# Mutating a minibinder against the sorting nexin-27 PDZ domain

A tyrosine flanked by two glycines sits in a loop of the target site, on the PDZ domain of rat sorting nexin-27.

Target sequence: VVRIVKSESGYGFNVRGQVSEGGQLRSINGELYAPLQHVSAVLPGGAADRAGVRKGDRILEVNGVNVEGATHKQVVDLIRAGEKELILTVLSVP

Starting minibinder, 85 residues: QFRFRRAAGGISREAYLEFLADVAEDIYDDIREEGVARRRWRRFVARIVEDHAGILFDPEDGAPTVDEATDILLELVERVERARQ

Co-folded model of the target and the binder:
């Protein structure tokens, strides 16, 4: 679980993933999940970087809400729902 | 044309531009997947900037306006296009 507080560069990461909802289960670190959005870029020295978020991390929960199989828009909207604070549960891949 | 001064808090302009270049690659990939016509690129990029406010930049802290951020990202996307030809 990672807590990220907004800075002048925002949270400082980008997210990519499916536009559609649902999809086949996929194995991540030996466990099965519906498709997850992933961190596609991290600002060096930014809020996300300082919190330990790494490029390639898969996003399992946003602000306590499970986002397996969620659309990109659903995930982005959840990330933006907090005014200044974001809590992510991420799965790091090797 | 980049308007950012050196950011308070230790984030260099160079580091932020490198981050935006990565984002621009993502945007270019989206443009190609969706088949967005060249004349619509600016509007497409502006929508992404608006949708990611607070994630890519903080509009409330004197960061670039949506138009300014769009101009920066569009230039970087065009750079990605040229580099991939």
């Amino acid at each position: 679980v990672v807590r990220i507080v907004k800075s002048e560069s925002g949270y400082g990461f980008n997210v990519r993933g499916q536009v559609s909802e649902g999809g086949q289960l996929r194995s991540i670190n030996g466990e099965l999940y519906a498709p997850l959005q992933h961190v596609s870029a991290v600002l060096p020295g930014g809020a996300a970087d300082r919190a330990g978020v790494r490029k390639g991390d898969r996003i399992l929960e946003v602000n306590g809400v499970n986002v397996e199989g969620a659309t990109h828009k659903q995930v982005v909207d959840l990330i933006r729902a907090g005014e200044k604070e974001l809590i992510l549960t991420v799965l790091s891949v090797p | 044309q980049f308007r950012f001064r050196r950011a308070a808090g230790g984030i260099s302009r160079e580091a932020y531009l490198e981050f935006l270049a990565d984002v621009a690659e993502d945007i270019y990939d989206d443009i190609r997947e969706e088949g967005v016509a060249r004349r619509r690129w600016r509007r497409f990029v502006a929508r992404i900037v608006e949708d990611h406010a607070g994630i890519l930049f903080d509009p409330e802290d004197g960061a670039p306006t949506v138009d300014e951020a769009t101009d920066i990202l569009l230039e970087l996307v065009e750079r990605v296009e040229r580099a991939r030809q």

All structures and binding effects here come from computation, not experiment. Each candidate is compared with the parent sequence, the best design so far, and mutations always refer to the binder.

## Y16S

Problem: Y16, in the binder's first helix, rests against target S9 and L43. What does a small serine do here?

Solution: The prediction is about the same, so the parent sequence stays. S16 only grazes L43, while binder A15 gains contact with target P44 and binder H52 hydrogen-bonds to target H72. These gains may offset the lost ring.

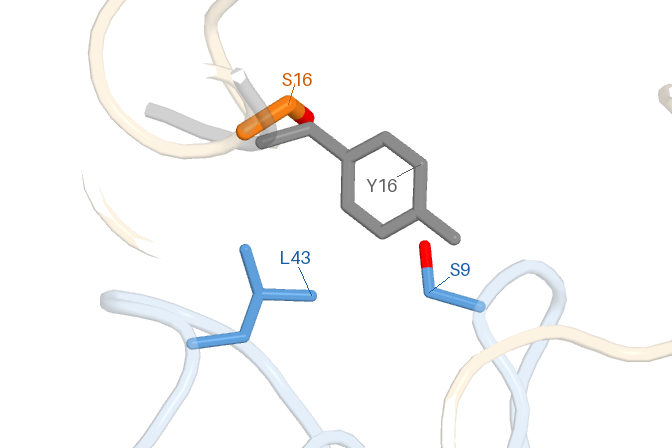
Y16S is shown with the old side chain in gray, the new one in orange, and target S9 and L43 in blue. Dashes in these pictures mark polar contacts in a single prediction; the description keeps to bonds found in a majority of the models.

## I11W and Y16F

Problem: Binder loop residue I11 lies against target L43 and G45, and Y16 against S9 and L43. How do tryptophan and phenylalanine compare?

Solution: The modelled interaction holds level, and neither mutation is kept. The binder shifts, with both rings on L43 but no longer on G45 or S9. Extra bulk seems merely to trade contacts.

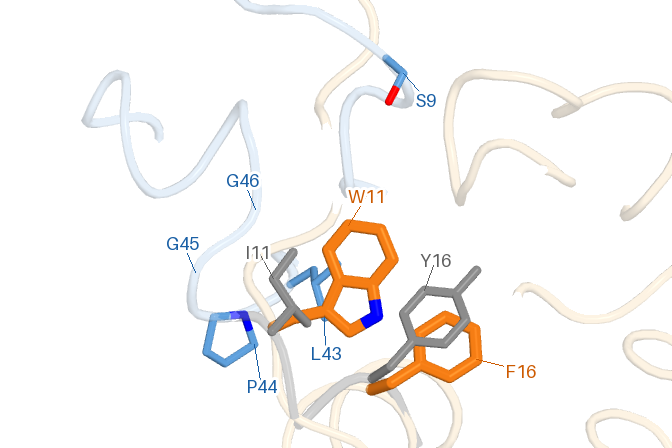
I11W and Y16F appear near target S9, L43 and G45.

## D26A and D61N

Problem: D26, in the first helix, hydrogen-bonds to target N14 and S40 and forms a salt bridge with R16. Binder loop residue D61 touches target E8. What if both charges go?

Solution: Predicted binding hardly changes, and the parent sequence stands. A26 still touches R16, and N61 touches E8. The polar bonds of D26 may be worth little, since burying a charge also costs its contact with water.

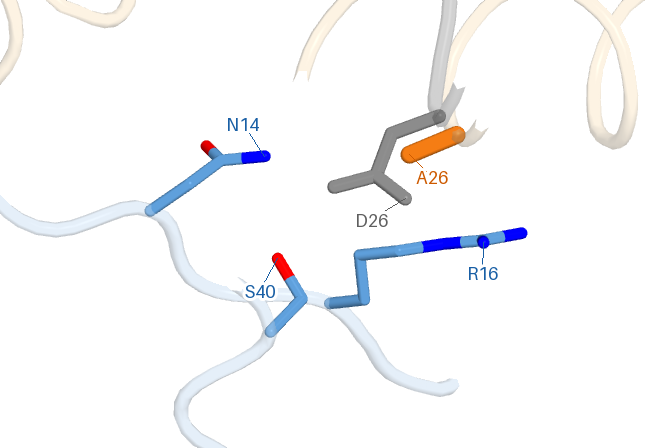
D26A is drawn with target N14, R16 and S40.

## I11F

Problem: Phenylalanine replaces the loop isoleucine lying on target L43 and G45. Does the ring matter?

Solution: This candidate ties in the prediction and is set aside. F11 keeps both contacts and reaches target S9, and new backbone hydrogen bonds form elsewhere. Isoleucine apparently covers this patch well enough.

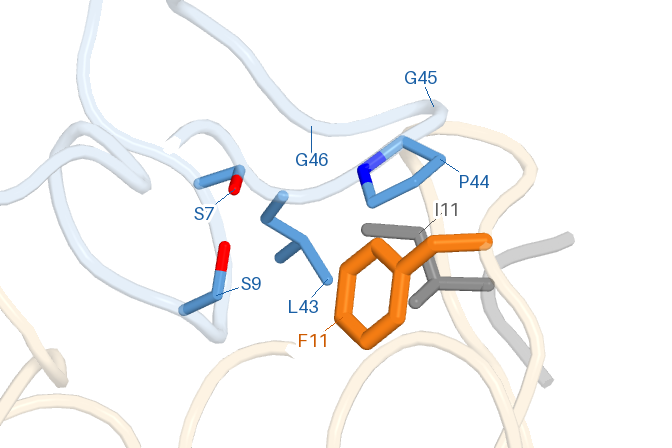
I11F sits beside target S9, L43, P44 and G45.

## D30N

Problem: D30, in the first helix, forms a salt bridge with target R16. What follows when it becomes a neutral amide?

Solution: The mutation is expected neither to help nor to hurt, and is dropped. N30 has no lasting target contact, but binder D29 now leans on R16, perhaps compensating.

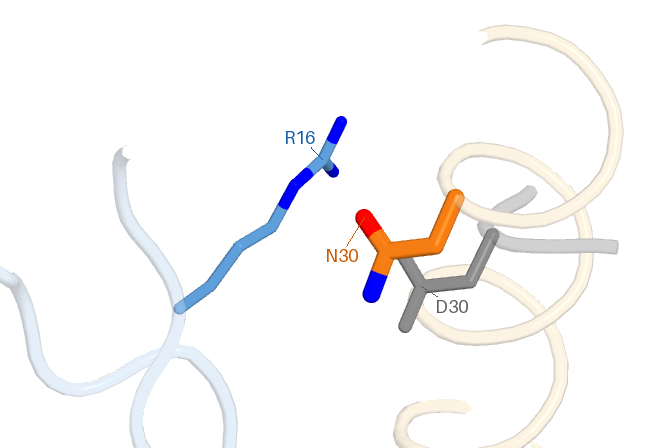
D30N is shown with target R16.

## Y16Q

Problem: Glutamine replaces the helical tyrosine that rests on target S9 and L43. How does it fare?

Solution: Y16Q is predicted to stabilize the complex and enters the parent sequence. Q16 only brushes S9 and L43, while binder A15 meets target P44 and binder H52 bonds to target H72. The serine and phenylalanine candidates gain those same contacts without benefit, so contacts do not explain glutamine's advantage.

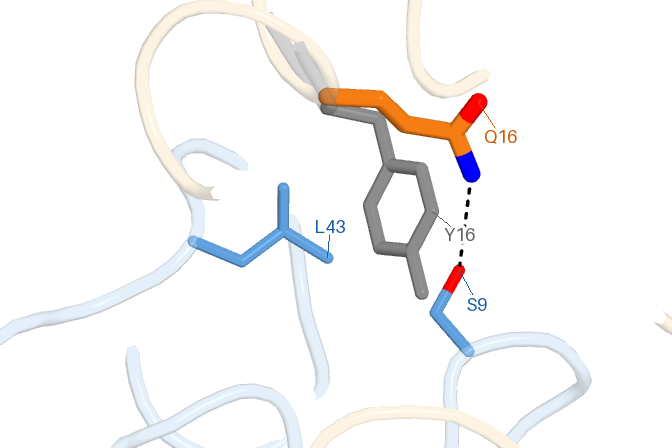
Y16Q appears with target S9 and L43.

## E33V and F57R

Problem: E33, in the first helix, forms a salt bridge with target R16, and binder loop residue F57 skims target S9 and G10. What do valine and arginine bring?

Solution: The modelled interaction gets weaker, and the pair is discarded. The binder cannot be placed reliably, so its new contacts are unknown. Losing either the salt bridge or the ring could be responsible.

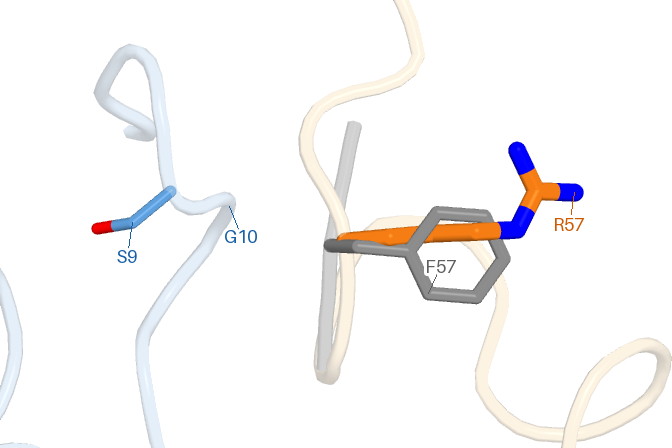
F57R is drawn near target S9 and G10.

## D58N

Problem: Binder loop residue D58 lies against target E8. What does swapping its acid for an amide do?

Solution: This candidate comes out ahead in the prediction and becomes the parent sequence. N58 keeps the E8 contact and hydrogen-bonds to the backbone of target S7. The amide probably relieves repulsion between two acids while supplying a donor that aspartate lacks.

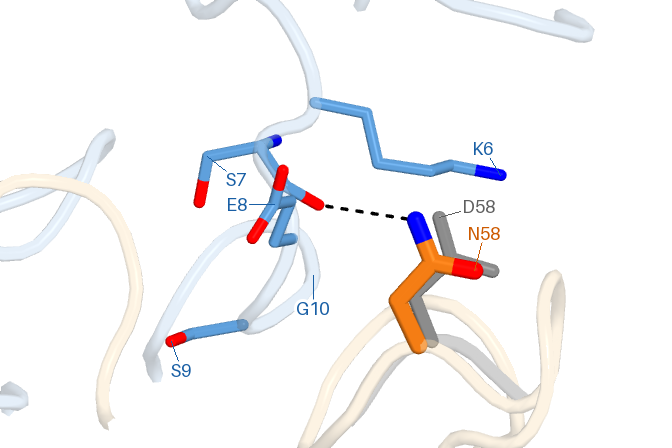
D58N sits by the target loop from K6 to G10.

## V23I and A53F

Problem: V23, in the first helix, touches target N14, and the backbone of binder loop residue A53 bonds to target R80. What happens when both grow?

Solution: The pair is expected to hurt and is not kept. Both contacts persist, but among other changes binder D26 loses its bond to N14 and binder D29 its salt bridge with target R16. Added bulk may nudge the helix, though neither mutation is tested alone.

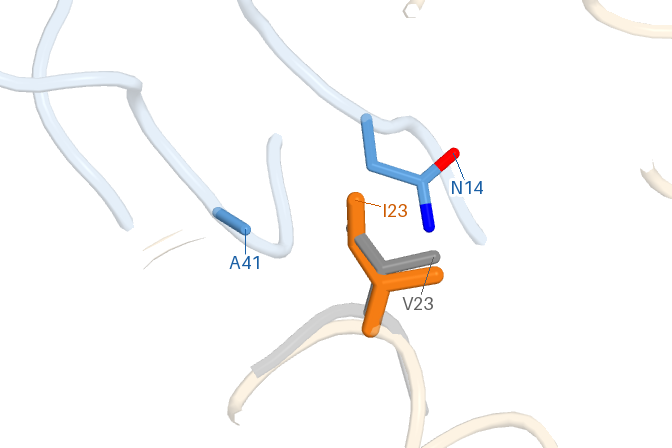
V23I is shown with target N14 and A41.

## D22A and D61T

Problem: D22, in the first helix, grazes target A41, while D61 in the binder's loop now has no stable partner. What comes of alanine and threonine?

Solution: By the model, this candidate is more likely to bind, and both mutations carry forward. A22 still grazes A41, and T61 lightly touches target E8. Such faint contacts explain little, although less negative charge near E8 might contribute.

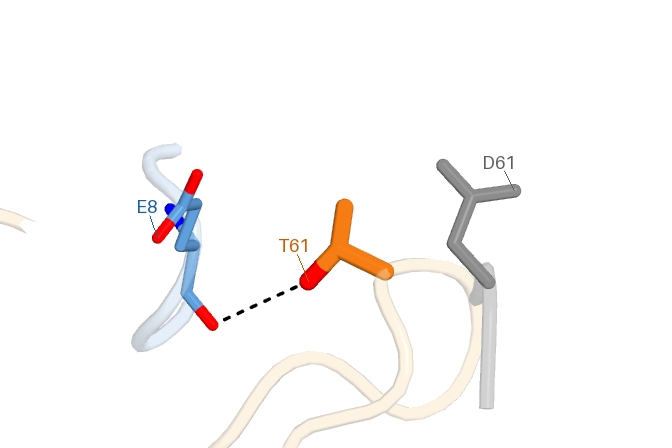
D61T appears beside target E8.

## F57S

Problem: F57, in the binder's loop, makes only glancing contact with target S9 and G10. How does serine compare?

Solution: F57S is predicted to destabilize the complex severely and is rejected. No dependable bound arrangement emerges. The ring's slight target contacts cannot account for this, so it may instead support the shape of the binder's own loop.

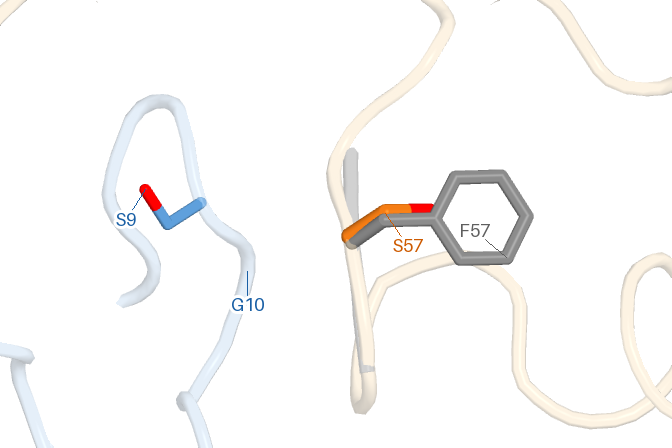
F57S is drawn with target S9 and G10.

## I55Y and N58Q

Problem: Binder loop residue I55 pairs its backbone with target Y11 and G12 and nestles against F13, I79 and R80. Binder N58 bonds to target S7 and touches E8. What if both are enlarged?

Solution: The candidate falls far behind in the prediction, leaving the parent sequence in place. Its position on the target is uncertain. Tyrosine may overfill the largely hydrophobic pocket, or the longer amide may miss S7.

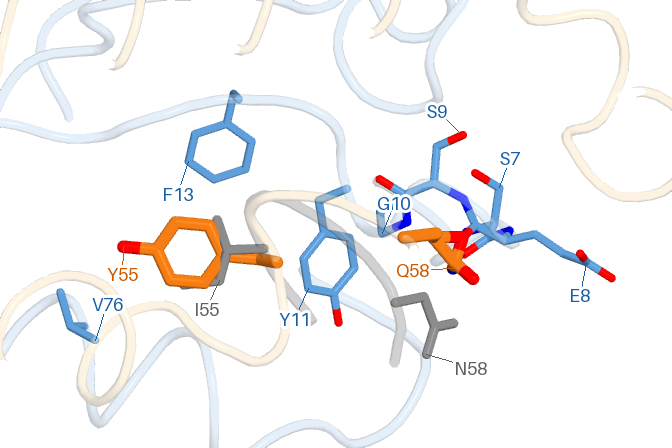
I55Y and N58Q appear among target residues including S7, E8, Y11, F13 and V76.

## G54L and N58W

Problem: In the same loop, G54 shares a backbone hydrogen bond with target Y11, and N58 engages target S7 and E8. What do two hydrophobic replacements do?

Solution: The modelled interaction gets much weaker, and neither is retained. No trustworthy complex results. Leucine may disfavor a backbone shape open to glycine, and tryptophan may crowd the target loop, but the effects cannot be separated.

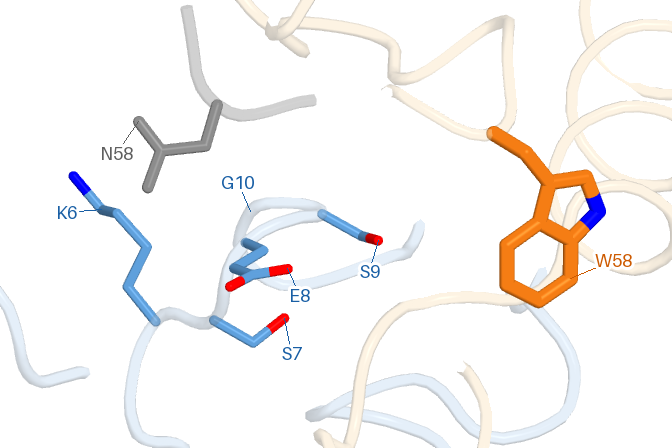
N58W, laid onto the parent sequence's pose, is shown with target K6 through G10.

## E50R and A63P

Problem: E50, in the second helix, just reaches target R80, and binder loop residue A63 has no persistent target contact. How do a charge reversal and a proline play out?

Solution: Binding is far less likely, by the model, so the parent sequence stays. The binder has no clear placement. Arginine could repel R80, or proline could distort the loop.

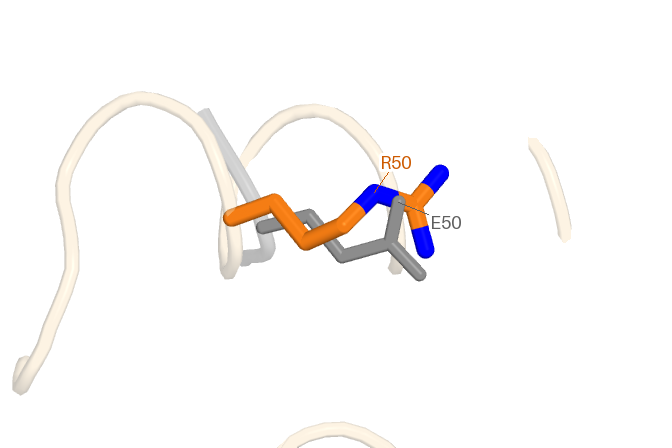
E50R is laid onto the parent sequence's pose, with no target residue close enough to draw.

## L20F and D26G

Problem: In the first helix, L20 makes no regular target contact, while D26 bonds to target N14 and S40 and touches R16. What do phenylalanine and glycine change?

Solution: Together they are expected to help, and both join the parent sequence. F20 still has no steady partner, and the G26 backbone hydrogen-bonds to R16, which loses its salt bridges with binder D29 and E33. Glycine may let R16 approach the backbone, or F20 may improve internal packing.

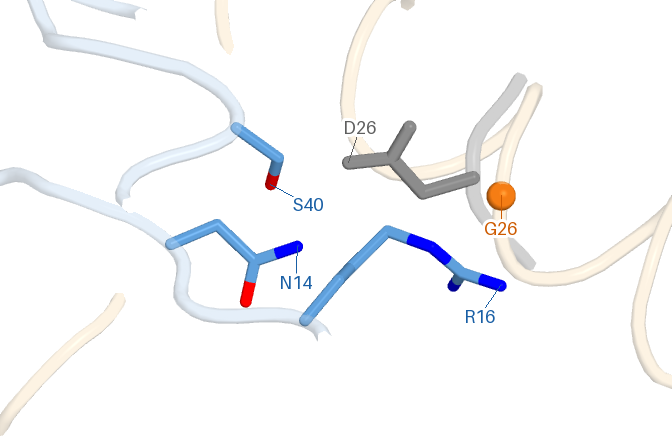
D26G appears with target N14, R16 and S40.

## R6Y

Problem: Binder loop residue R6 brushes target E8. What does tyrosine do in its place?

Solution: Predicted stability is essentially unchanged, so R6 stays. Y6 makes no lasting target contact, suggesting that the original touch contributes little.

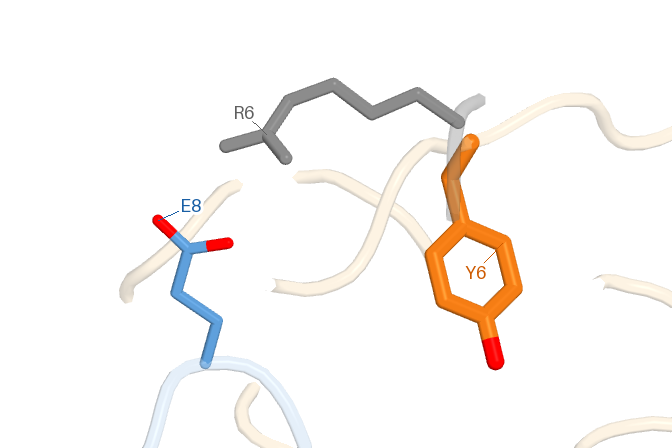
R6Y is shown with target E8.

## R6N and D51P

Problem: Binder R6 lightly meets target E8, and D51, in the second helix, bonds through its backbone to target R80. What results from asparagine and proline?

Solution: The pair comes out behind in the prediction and is dropped. Both contacts survive, so they offer no explanation. Proline straining the helix is plausible, especially as position 6 tolerates tyrosine.

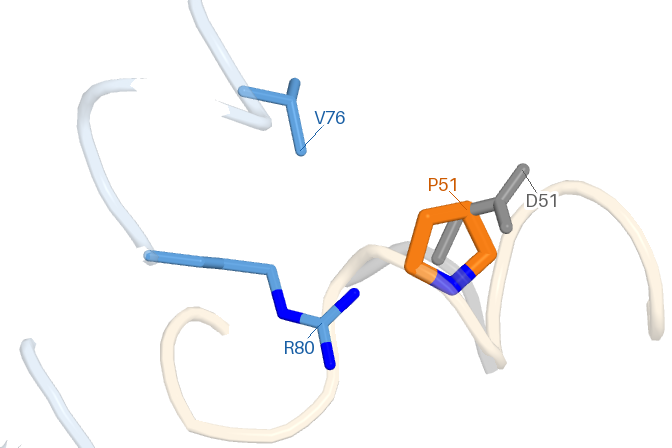
D51P is drawn near target V76 and R80.

## N58H

Problem: Histidine replaces the loop asparagine that bonds to the backbone of target S7 and touches E8. What is the effect?

Solution: N58H is predicted to destabilize the complex, so asparagine remains. H58 rests against target K6 and E8 but lacks the S7 bond. Aspartate lacks it too, which suggests that this bond underlies asparagine's advantage.

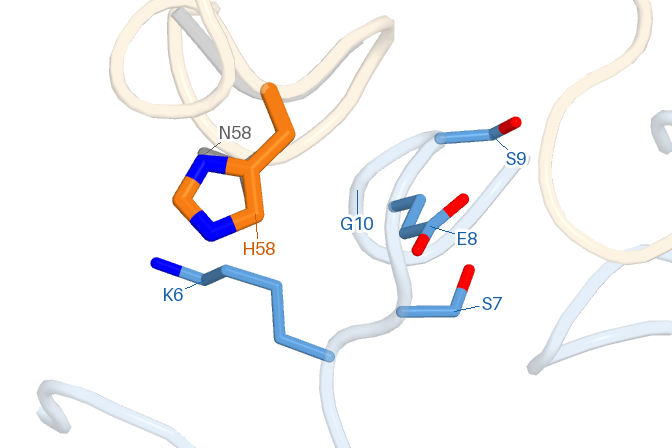
N58H sits alongside target K6 through G10.

## L56Y

Problem: Binder loop residue L56 leans on target N14. How does tyrosine fare there?

Solution: The modelled interaction weakens, and leucine is retained. Y56 adds a hydrogen bond to N14 and binder Q16 settles on target L43, but binder I55 loses contact with target F13. The larger ring may unseat its neighbor from the pocket.

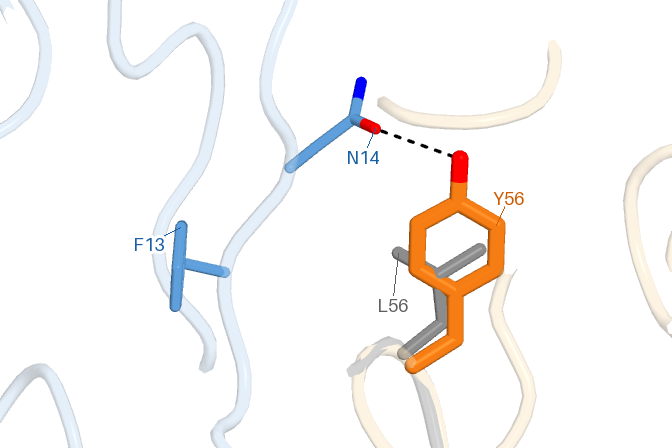
L56Y appears with target F13 and N14.

## What the target wants

The best design carries Y16Q, L20F, D22A, D26G, D58N and D61T. It comes out far ahead of the start in the prediction, with a confidently modelled interface.

Final sequence: QFRFRRAAGGISREAQLEFFAAVAEGIYDDIREEGVARRRWRRFVARIVEDHAGILFNPETGAPTVDEATDILLELVERVERARQ

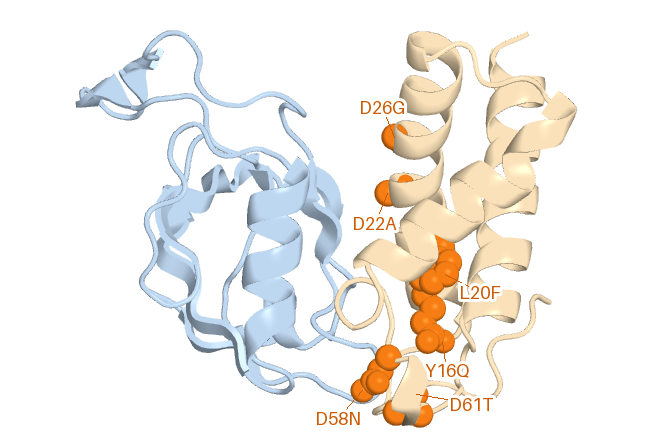
The whole final complex shows the target in pale blue and the binder in pale orange, with side chains that differ from the start as orange spheres.

The predictions favor a binder loop whose G54 and I55 pair with the target backbone around Y11, with isoleucine seated against target F13, I79 and R80. They prefer leucine at binder position 56, phenylalanine at 57, and a compact neutral amide at 58 to reach target S7.

Elsewhere in the modelled interface, binder F19 covers target F13, A41, V42 and L43, binder V23 meets target N14, and binder H52 engages target H72 and V76. Glutamine is favored at binder position 16, as are the pairs A22 with T61 and F20 with G26. Individual salt bridges to target R16 appear dispensable.

The predictions argue against an acid at binder position 58, bulkier residues along that loop, and removing the F57 ring. Prolines at 51 and 63 and arginine at 50 also warrant caution, though each appears only alongside another mutation.